Biochemist: The target is a PTS sugar transporter subunit IIB from Atopobiaceae, possibly just one domain of it: MYKALVVCKAGMGSSMMLKIKADQVIKENGFPIITQHGSLDDIDSFGGDLILTQADFADKIEHPKAYVASVDSILNKDEIKKALEGFLATKDWKPSEQ

The starting binder is a nanobody, numbered sequentially along its chain: QVQLQESGGGLVQAGGSLRLSCAASGTTSNIYLSGWYRQAPGKERELVASITKGGVTNYADSVKGRFTISRDNAKNTVYLQMNSLKPEDTAVYYCAVRSTSPSDYSNVSSYWGQGTQVTVSS

Backbone model:
């Protein structure tokens, strides 16, 4: 189970909309991802695996551990699916974690 | 559950090519990640290539540009095209998939094939 923080530069309304669409994509595809939405202030204290955001803000996010995924359109489910799959493709199985 | 059938392994000379196939059957709807791993004698099993449901790929650095993973969603089959094979590619290759439970996405299961030997002679 991976934890995702959903955040948009425009604020909590946009973050919630992106979270709603991401949750639909997760459910439709069976992705092992649970989401929370938040504000920019939540990024530094976020201890999870993934930050999902808008493309024009993504390059300004620095986080020591989380993968940063982005979309150009927060309502486009195909973009969201590709962004989440970009993350999932990097989460390889370690032999010791079987 | 999920059953995996592998094919396409064998013996090939260095510089040659092989194509591995992995057909998945059973409850395949929540497979979110499929891939190929390999294990040489005395080494740990390592990722070779993976592909998501929507076709996003990832490759080990040692195989980039030489190997191509692809999938046929209609057949629930994943392929590994291996070109420019080298003796260090010699290993048992395992097909693997990861899936979630429809009722609990925190419940991740992994399924492995029996493995197929690839031997690259110099």
């Amino acid at each position: 189970m991976y934890k995702a923080l959903v955040v948009c530069k425009a604020g909590m309304g946009s973050s919630m909309m992106l979270k709603i669409k991401a949750d639909q994509v997760i459910k439709e595809n069976g992705f092992p991802i649970i989401t929370q939405h938040g504000s920019l202030d939540d990024i530094d204290s976020f201890g999870g695996d993934l930050i999902l955001t808008q493309a024009d803000f993504a390059d300004k996010i620095e986080h020591p551990k989380a993968y940063v995924a982005s979309v150009d359109s927060i309502l486009n489910k195909d973009e969201i699916k590709k962004a989440l799959e970009g993350f999932l493709a990097t989460k390889d199985w370690k032999p010791s974690e079987q | 559950q999920v059953q995996l059938q592998e094919s396409g392994g064998g013996l090939v000379q260095a510089g040659g090519s092989l194509r591995l196939s992995c057909a998945a059957s059973g409850t395949t709807s929540n497979i979110y990640l499929s891939g190929w791993y390999r294990q040489a004698p005395g080494k740990e099993r390592e990722l070779v290539a993976s592909i998501t449901k929507g076709g996003v790929t990832n490759y080990a650095d040692s195989v980039k540009g030489r190997f191509t993973i692809s999938r046929d969603n209609a057949k629930n089959t994943v392929y590994l095209q291996m070109n420019s094979l080298k003796p260090e590619d010699t290993a048992v290759y395992y097909c693997a998939v990861r899936s979630t439970s429809p009722s609990d996405y925190s419940n991740v299961s992994s399924y492995w094939g029996q493995g197929t030997q690839v031997t690259v002679s110099s």

Where does it sit?

Structural biologist: Nothing here is measured; structures and outcomes alike are predictions. CDR2 meets the target helix carrying Lys82, Glu85 and Ala89, while CDR1 and CDR3 cover the target loop from Gly30 to Pro32. CDR3 and framework aromatics surround the target's Trp93.

Biochemist: What comes of lysine in place of Asn58 in CDR2, with glycine in place of Ser106 in CDR3?

Structural biologist: Computed binding goes down sharply. Asn58 rests on the target's Ala89 and hydrogen-bonds to its backbone, while Ser106 touches target Met1. The new design has no reliable pose, and either swap could be responsible.

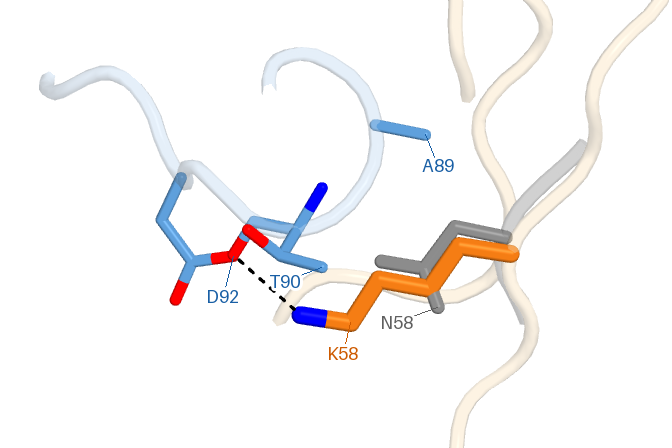
Lysine in place of Asn58 near target Ala89, Thr90 and Asp92, with the old side chain gray, the new orange and target residues blue. Dashes in these pictures mark polar contacts in a single prediction; a bond that most other predictions lack is treated as absent in the text.

Biochemist: And glutamine in place of Tyr32, in CDR1?

Structural biologist: That is predicted to be very damaging. The ring lies against the target's Phe31, Pro32 and Leu88. Glutamine probably cannot cover this hydrophobic patch, and the nanobody's placement becomes uncertain.

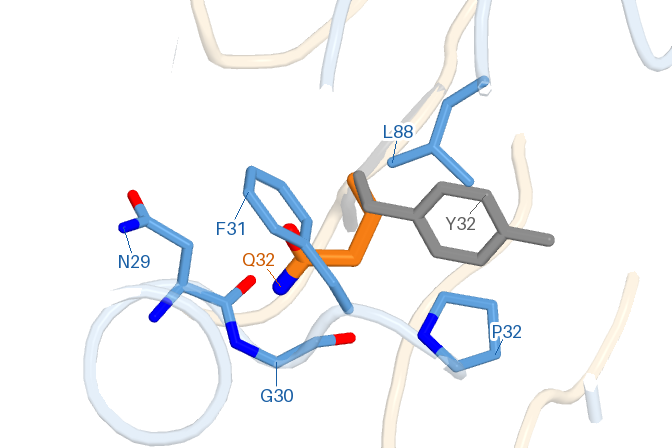
Glutamine in place of Tyr32, overlaid on the earlier pose, near target Phe31, Pro32 and Leu88.

Biochemist: What about valine in place of Thr52, in CDR2?

Structural biologist: It is far inferior by the score. Thr52 touches target Glu85 and Ala89 and hydrogen-bonds to the glutamate. Valine has a similar shape but no hydroxyl, so losing that bond may explain why no convincing pose emerges.

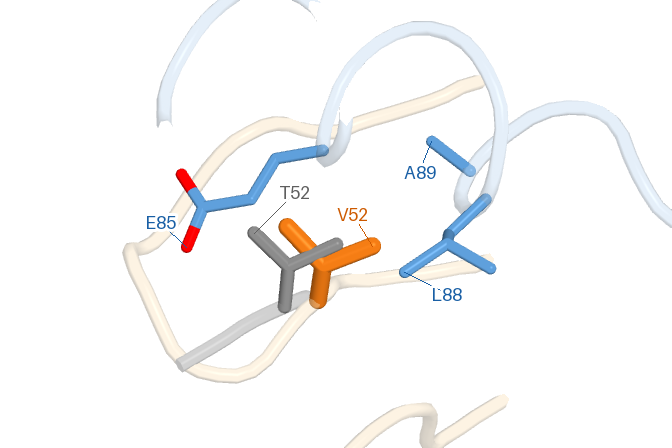
Valine in place of Thr52, near target Glu85, Leu88 and Ala89.

Biochemist: Isoleucine in place of Ser50 in CDR2, plus aspartate in place of Arg98 in CDR3?

Structural biologist: The pair is predicted to impair binding severely, leaving no dependable pose. Ser50 only grazes target Ala89, but Arg98 lies on target Trp93 and hydrogen-bonds to the backbone of Lys91. A short acid would struggle to do either, though its effect is not isolated.

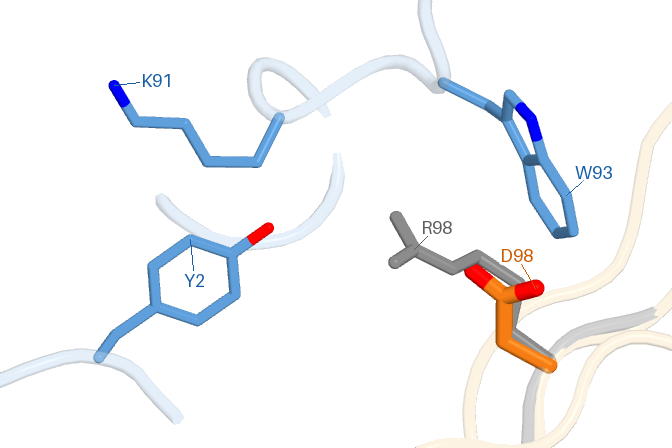
Aspartate in place of Arg98, overlaid on the earlier pose, near target Lys91 and Trp93.

Biochemist: How about leucine in place of Tyr105 and valine in place of Asn107, both in CDR3?

Structural biologist: Computed binding goes up, and this design becomes the current lead. Leu105 keeps tyrosine's contacts with target Ile26 and Gly30, giving up the packing and backbone hydrogen bond at Lys27. A compact hydrophobe may suffice there. Position 107 has no lasting contact before or after, so the contacts leave the gain unexplained.

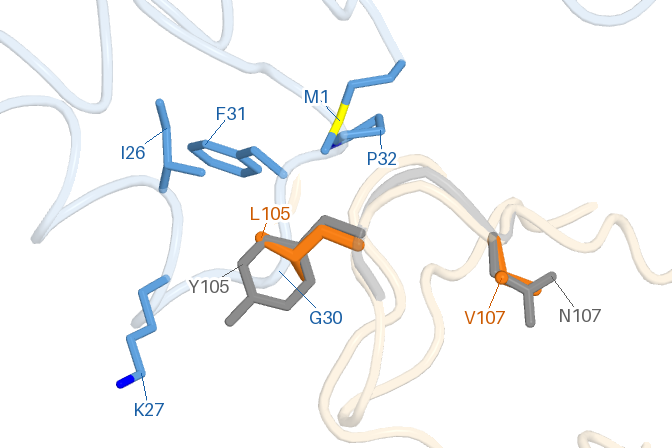
Leucine in place of Tyr105 and valine in place of Asn107, with target Ile26, Lys27 and Gly30.

Biochemist: On that lead, arginine in place of Leu33 in CDR1 and alanine in place of Ser110 in CDR3?

Structural biologist: They are predicted to diminish binding greatly. Leu33 skims target Leu88, Ala89 and Lys91, and Ser110 touches Trp93. A long cation may fit poorly here, but without a trustworthy pose or separate swaps the cause stays open.

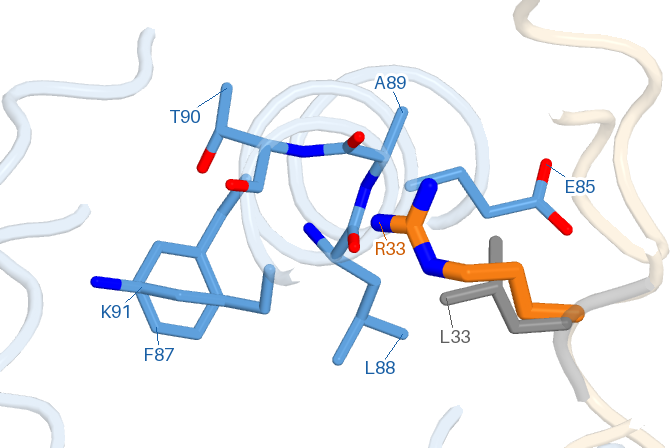
Arginine in place of Leu33, overlaid on the earlier pose, near target Leu88, Ala89 and Lys91.

Biochemist: And arginine in place of Tyr32?

Structural biologist: Computed binding goes down steeply, with no settled pose. Like glutamine, arginine puts a flexible polar group where a ring meets target Phe31, Pro32 and Leu88, suggesting that this patch prefers a broad nonpolar face.

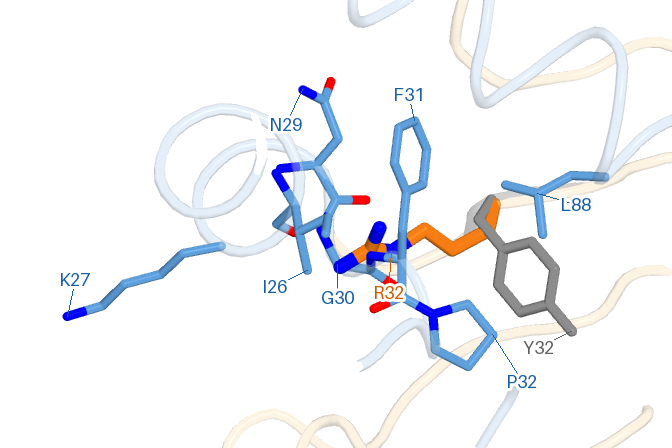
Arginine in place of Tyr32, overlaid on the earlier pose, near target Phe31, Pro32 and Leu88.

Biochemist: What does glycine in place of Lys53 do in CDR2?

Structural biologist: It is predicted to improve binding and joins the current lead. Just before the swap, Lys53 lies against target Asn29 and hydrogen-bonds to its backbone. Gly53 instead bonds through its own backbone to target Glu85, as Lys53 does in the starting design. Glycine's flexibility may help the loop settle against the helix.

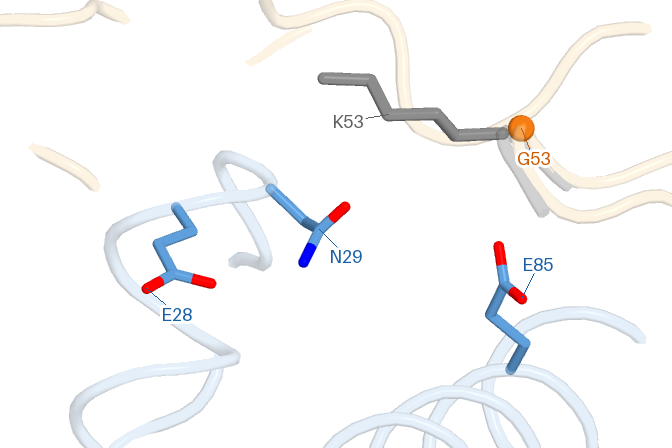
Glycine in place of Lys53, near target Glu28, Asn29 and Glu85.

Biochemist: Then isoleucine in place of Leu33, with arginine in place of Asn58?

Structural biologist: That design is much inferior by the score and cannot be placed reliably. Leu33 now rests on target Trp93, and Asn58 still bonds to the backbone of target Ala89. Altered branching could disturb the former, and arginine may be too long for the latter.

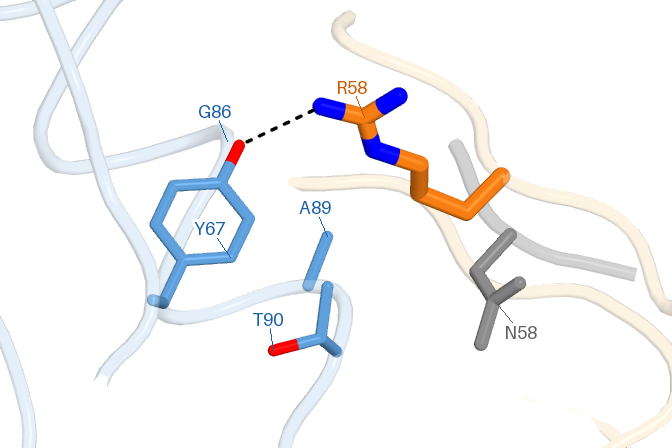
Arginine in place of Asn58, near target Gly86, Ala89 and Thr90.

Biochemist: Glycine in place of Leu33 and methionine in place of Ser50?

Structural biologist: Computed binding goes down. Met50 lies against target Ala89 and Trp93, where serine hardly reaches Ala89. However, Gly33 only brushes Trp93, and the binder's Leu47 loses contact with target Asp92. Those losses may outweigh the added packing.

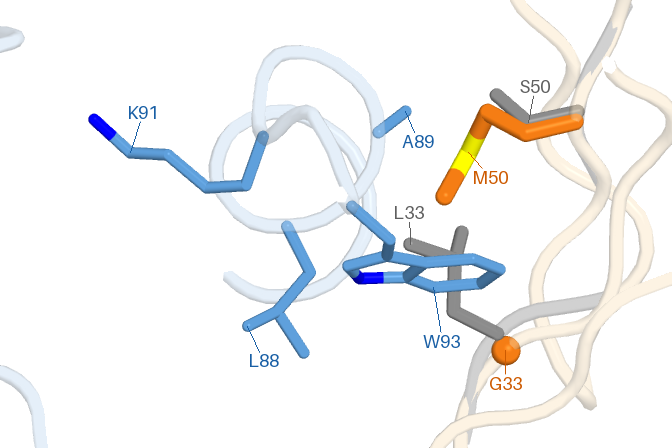
Methionine in place of Ser50 and glycine in place of Leu33, near target Ala89 and Trp93.

Biochemist: What of lysine in place of Thr52 and glutamine in place of Val56, both in CDR2?

Structural biologist: Together they are predicted to be highly damaging, and the pose is unresolved. Both original residues press against target Glu85. Lysine offers an opposite charge, but that may not replace threonine's short hydrogen-bonding group and valine's close fit.

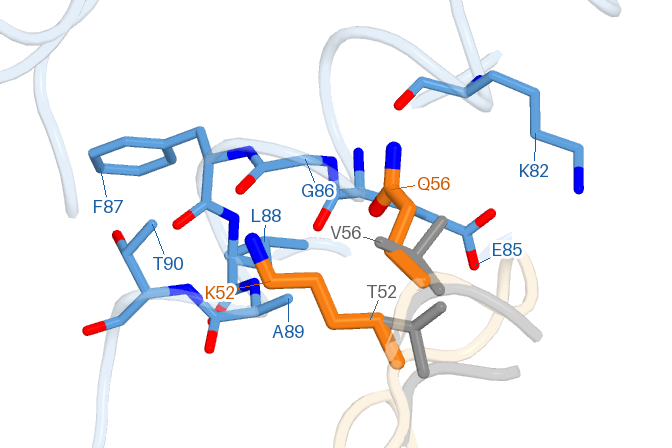
Lysine in place of Thr52 and glutamine in place of Val56, overlaid on the earlier pose, near target Glu85 and Ala89.

Biochemist: Glutamine in place of Leu33, plus aspartate in place of Asn58?

Structural biologist: These are predicted to impair binding greatly, with no credible pose. Glutamine makes the contact with target Trp93 more polar, and aspartate cannot donate a hydrogen bond to the backbone of Ala89 as asparagine can. Either might matter.

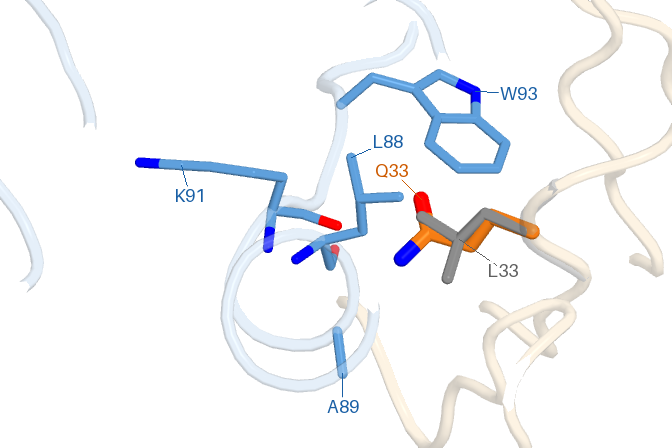
Glutamine in place of Leu33, overlaid on the earlier pose, near target Leu88, Ala89 and Trp93.

Biochemist: How do serine in place of Leu105 and valine in place of Ser106 fare?

Structural biologist: Computed binding goes far down, and the placement is doubtful. Serine probably forfeits leucine's nonpolar contact with target Ile26 and Gly30, while valine may crowd target Met1.

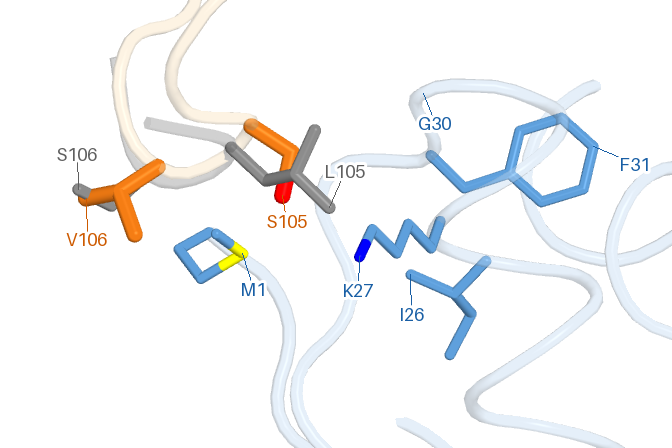
Serine in place of Leu105 and valine in place of Ser106, near target Met1, Ile26 and Gly30.

Biochemist: And valine in place of Ser106 with tyrosine in place of Ser110?

Structural biologist: The design is far inferior by the score and lacks a clear pose. Ser106 touches target Met1, while Ser110 now just skims Trp93. Both swaps add bulk, perhaps too much, but valine never appears alone and so cannot be singled out.

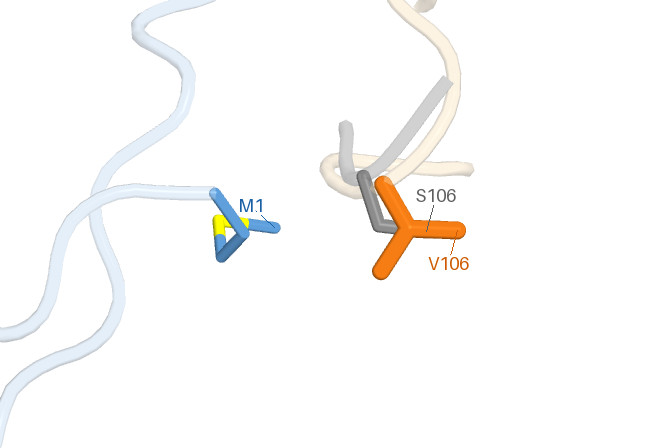
Valine in place of Ser106, overlaid on the earlier pose, near target Met1.

Biochemist: What about valine in place of Thr100, in CDR3?

Structural biologist: It is predicted to diminish binding sharply, leaving the pose uncertain. Thr100 sits against target Gly30 and Pro32 and hydrogen-bonds to the Gly30 backbone. Since valine roughly preserves the shape, the hydroxyl looks important.

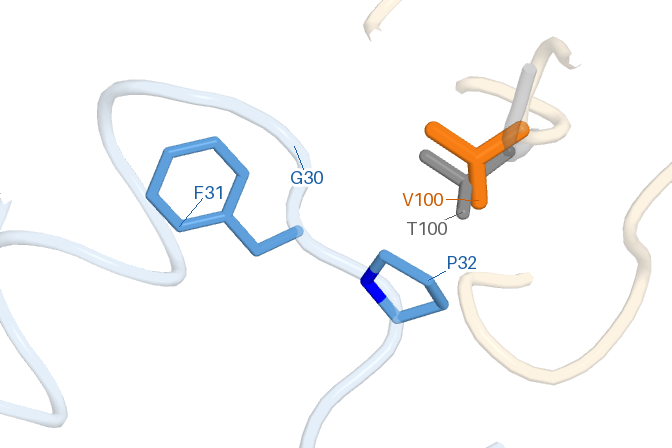
Valine in place of Thr100, near target Gly30, Phe31 and Pro32.

Biochemist: Alanine in place of Gly54 in CDR2, with phenylalanine in place of Leu105?

Structural biologist: Computed binding goes down. Gly54's backbone bonds to target Lys82 and Glu85; alanine touches Lys81 and Lys82 but keeps only the Glu85 bond. Phe105 adds target Lys27 to leucine's contacts, while the binder's Thr52 loses touch with Ala89. The extra packing may not repay the lost hydrogen bond.

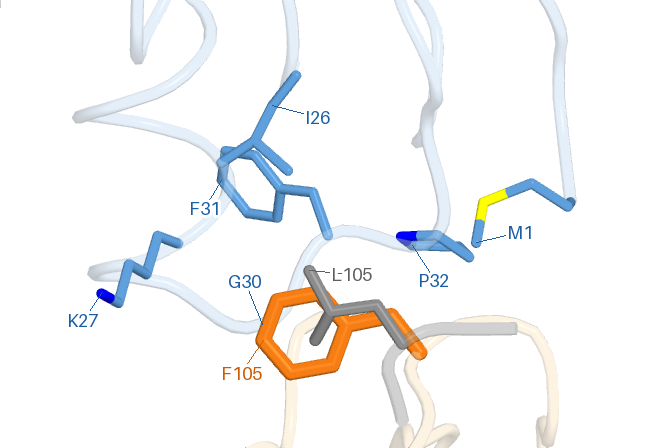
Phenylalanine in place of Leu105, near target Ile26, Lys27 and Gly30.

Biochemist: And glutamine in place of Asn30 in CDR1, with isoleucine in place of Ser50?

Structural biologist: This pair is predicted to boost binding and becomes the current lead. Either amide only grazes target Gly30, whereas Ile50 rests against target Ala89, which serine scarcely reaches. The binder's Tyr32 and Leu33 gain contact with target Asp92, the tyrosine also through a hydrogen bond, while its Arg45, Leu47 and Thr52 lose target Pro95, Asp92 and Ala89, respectively. Nonpolar packing by Ile50 is a plausible but unisolated cause. Its presence here also points to Asp98 as the problem in the earlier Ile50 design.

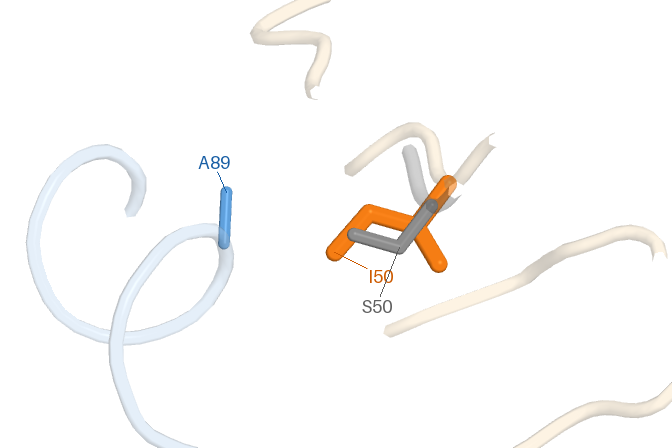
Isoleucine in place of Ser50, near target Ala89.

Biochemist: Which design is best overall?

Structural biologist: This one, far superior to the start by the score, with a moderately confident predicted interface. It carries Gln30, Ile50, Gly53, Leu105 and Val107: QVQLQESGGGLVQAGGSLRLSCAASGTTSQIYLSGWYRQAPGKERELVAIITGGGVTNYADSVKGRFTISRDNAKNTVYLQMNSLKPEDTAVYYCAVRSTSPSDLSVVSSYWGQGTQVTVSS

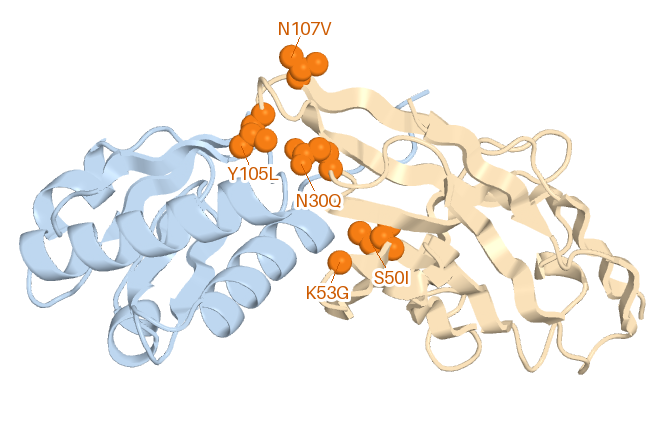
The whole final complex, target pale blue and binder pale orange, with side chains that differ from the start as orange spheres.

Biochemist: So what does this target want from a binder?

Structural biologist: The predictions favor an aromatic ring at binder position 32, over target Phe31, Pro32 and Leu88. They also favor short hydrogen-bond donors: Thr52 for target Glu85, Thr100 for the Gly30 backbone and, less certainly, Asn58 for the Ala89 backbone. Glycine suits position 53 and probably 54, beside the helix.

Paired swaps suggest aliphatic side chains at binder positions 33, 50 and 105, facing target Trp93, Ala89 and Ile26, respectively, and a small residue at 106. In the final model, the binder's Tyr37 and Arg98 also hold Trp93, with Arg98 forming salt bridges to target Asp92 and Glu97.

The predictions argue against flexible polar residues at 32 and against removing the hydroxyl at 52 or 100. More tentatively, they disfavor a charge at 58, an acid at 98, replacing Leu33, and gaining contact at the cost of Gly54's backbone bonding.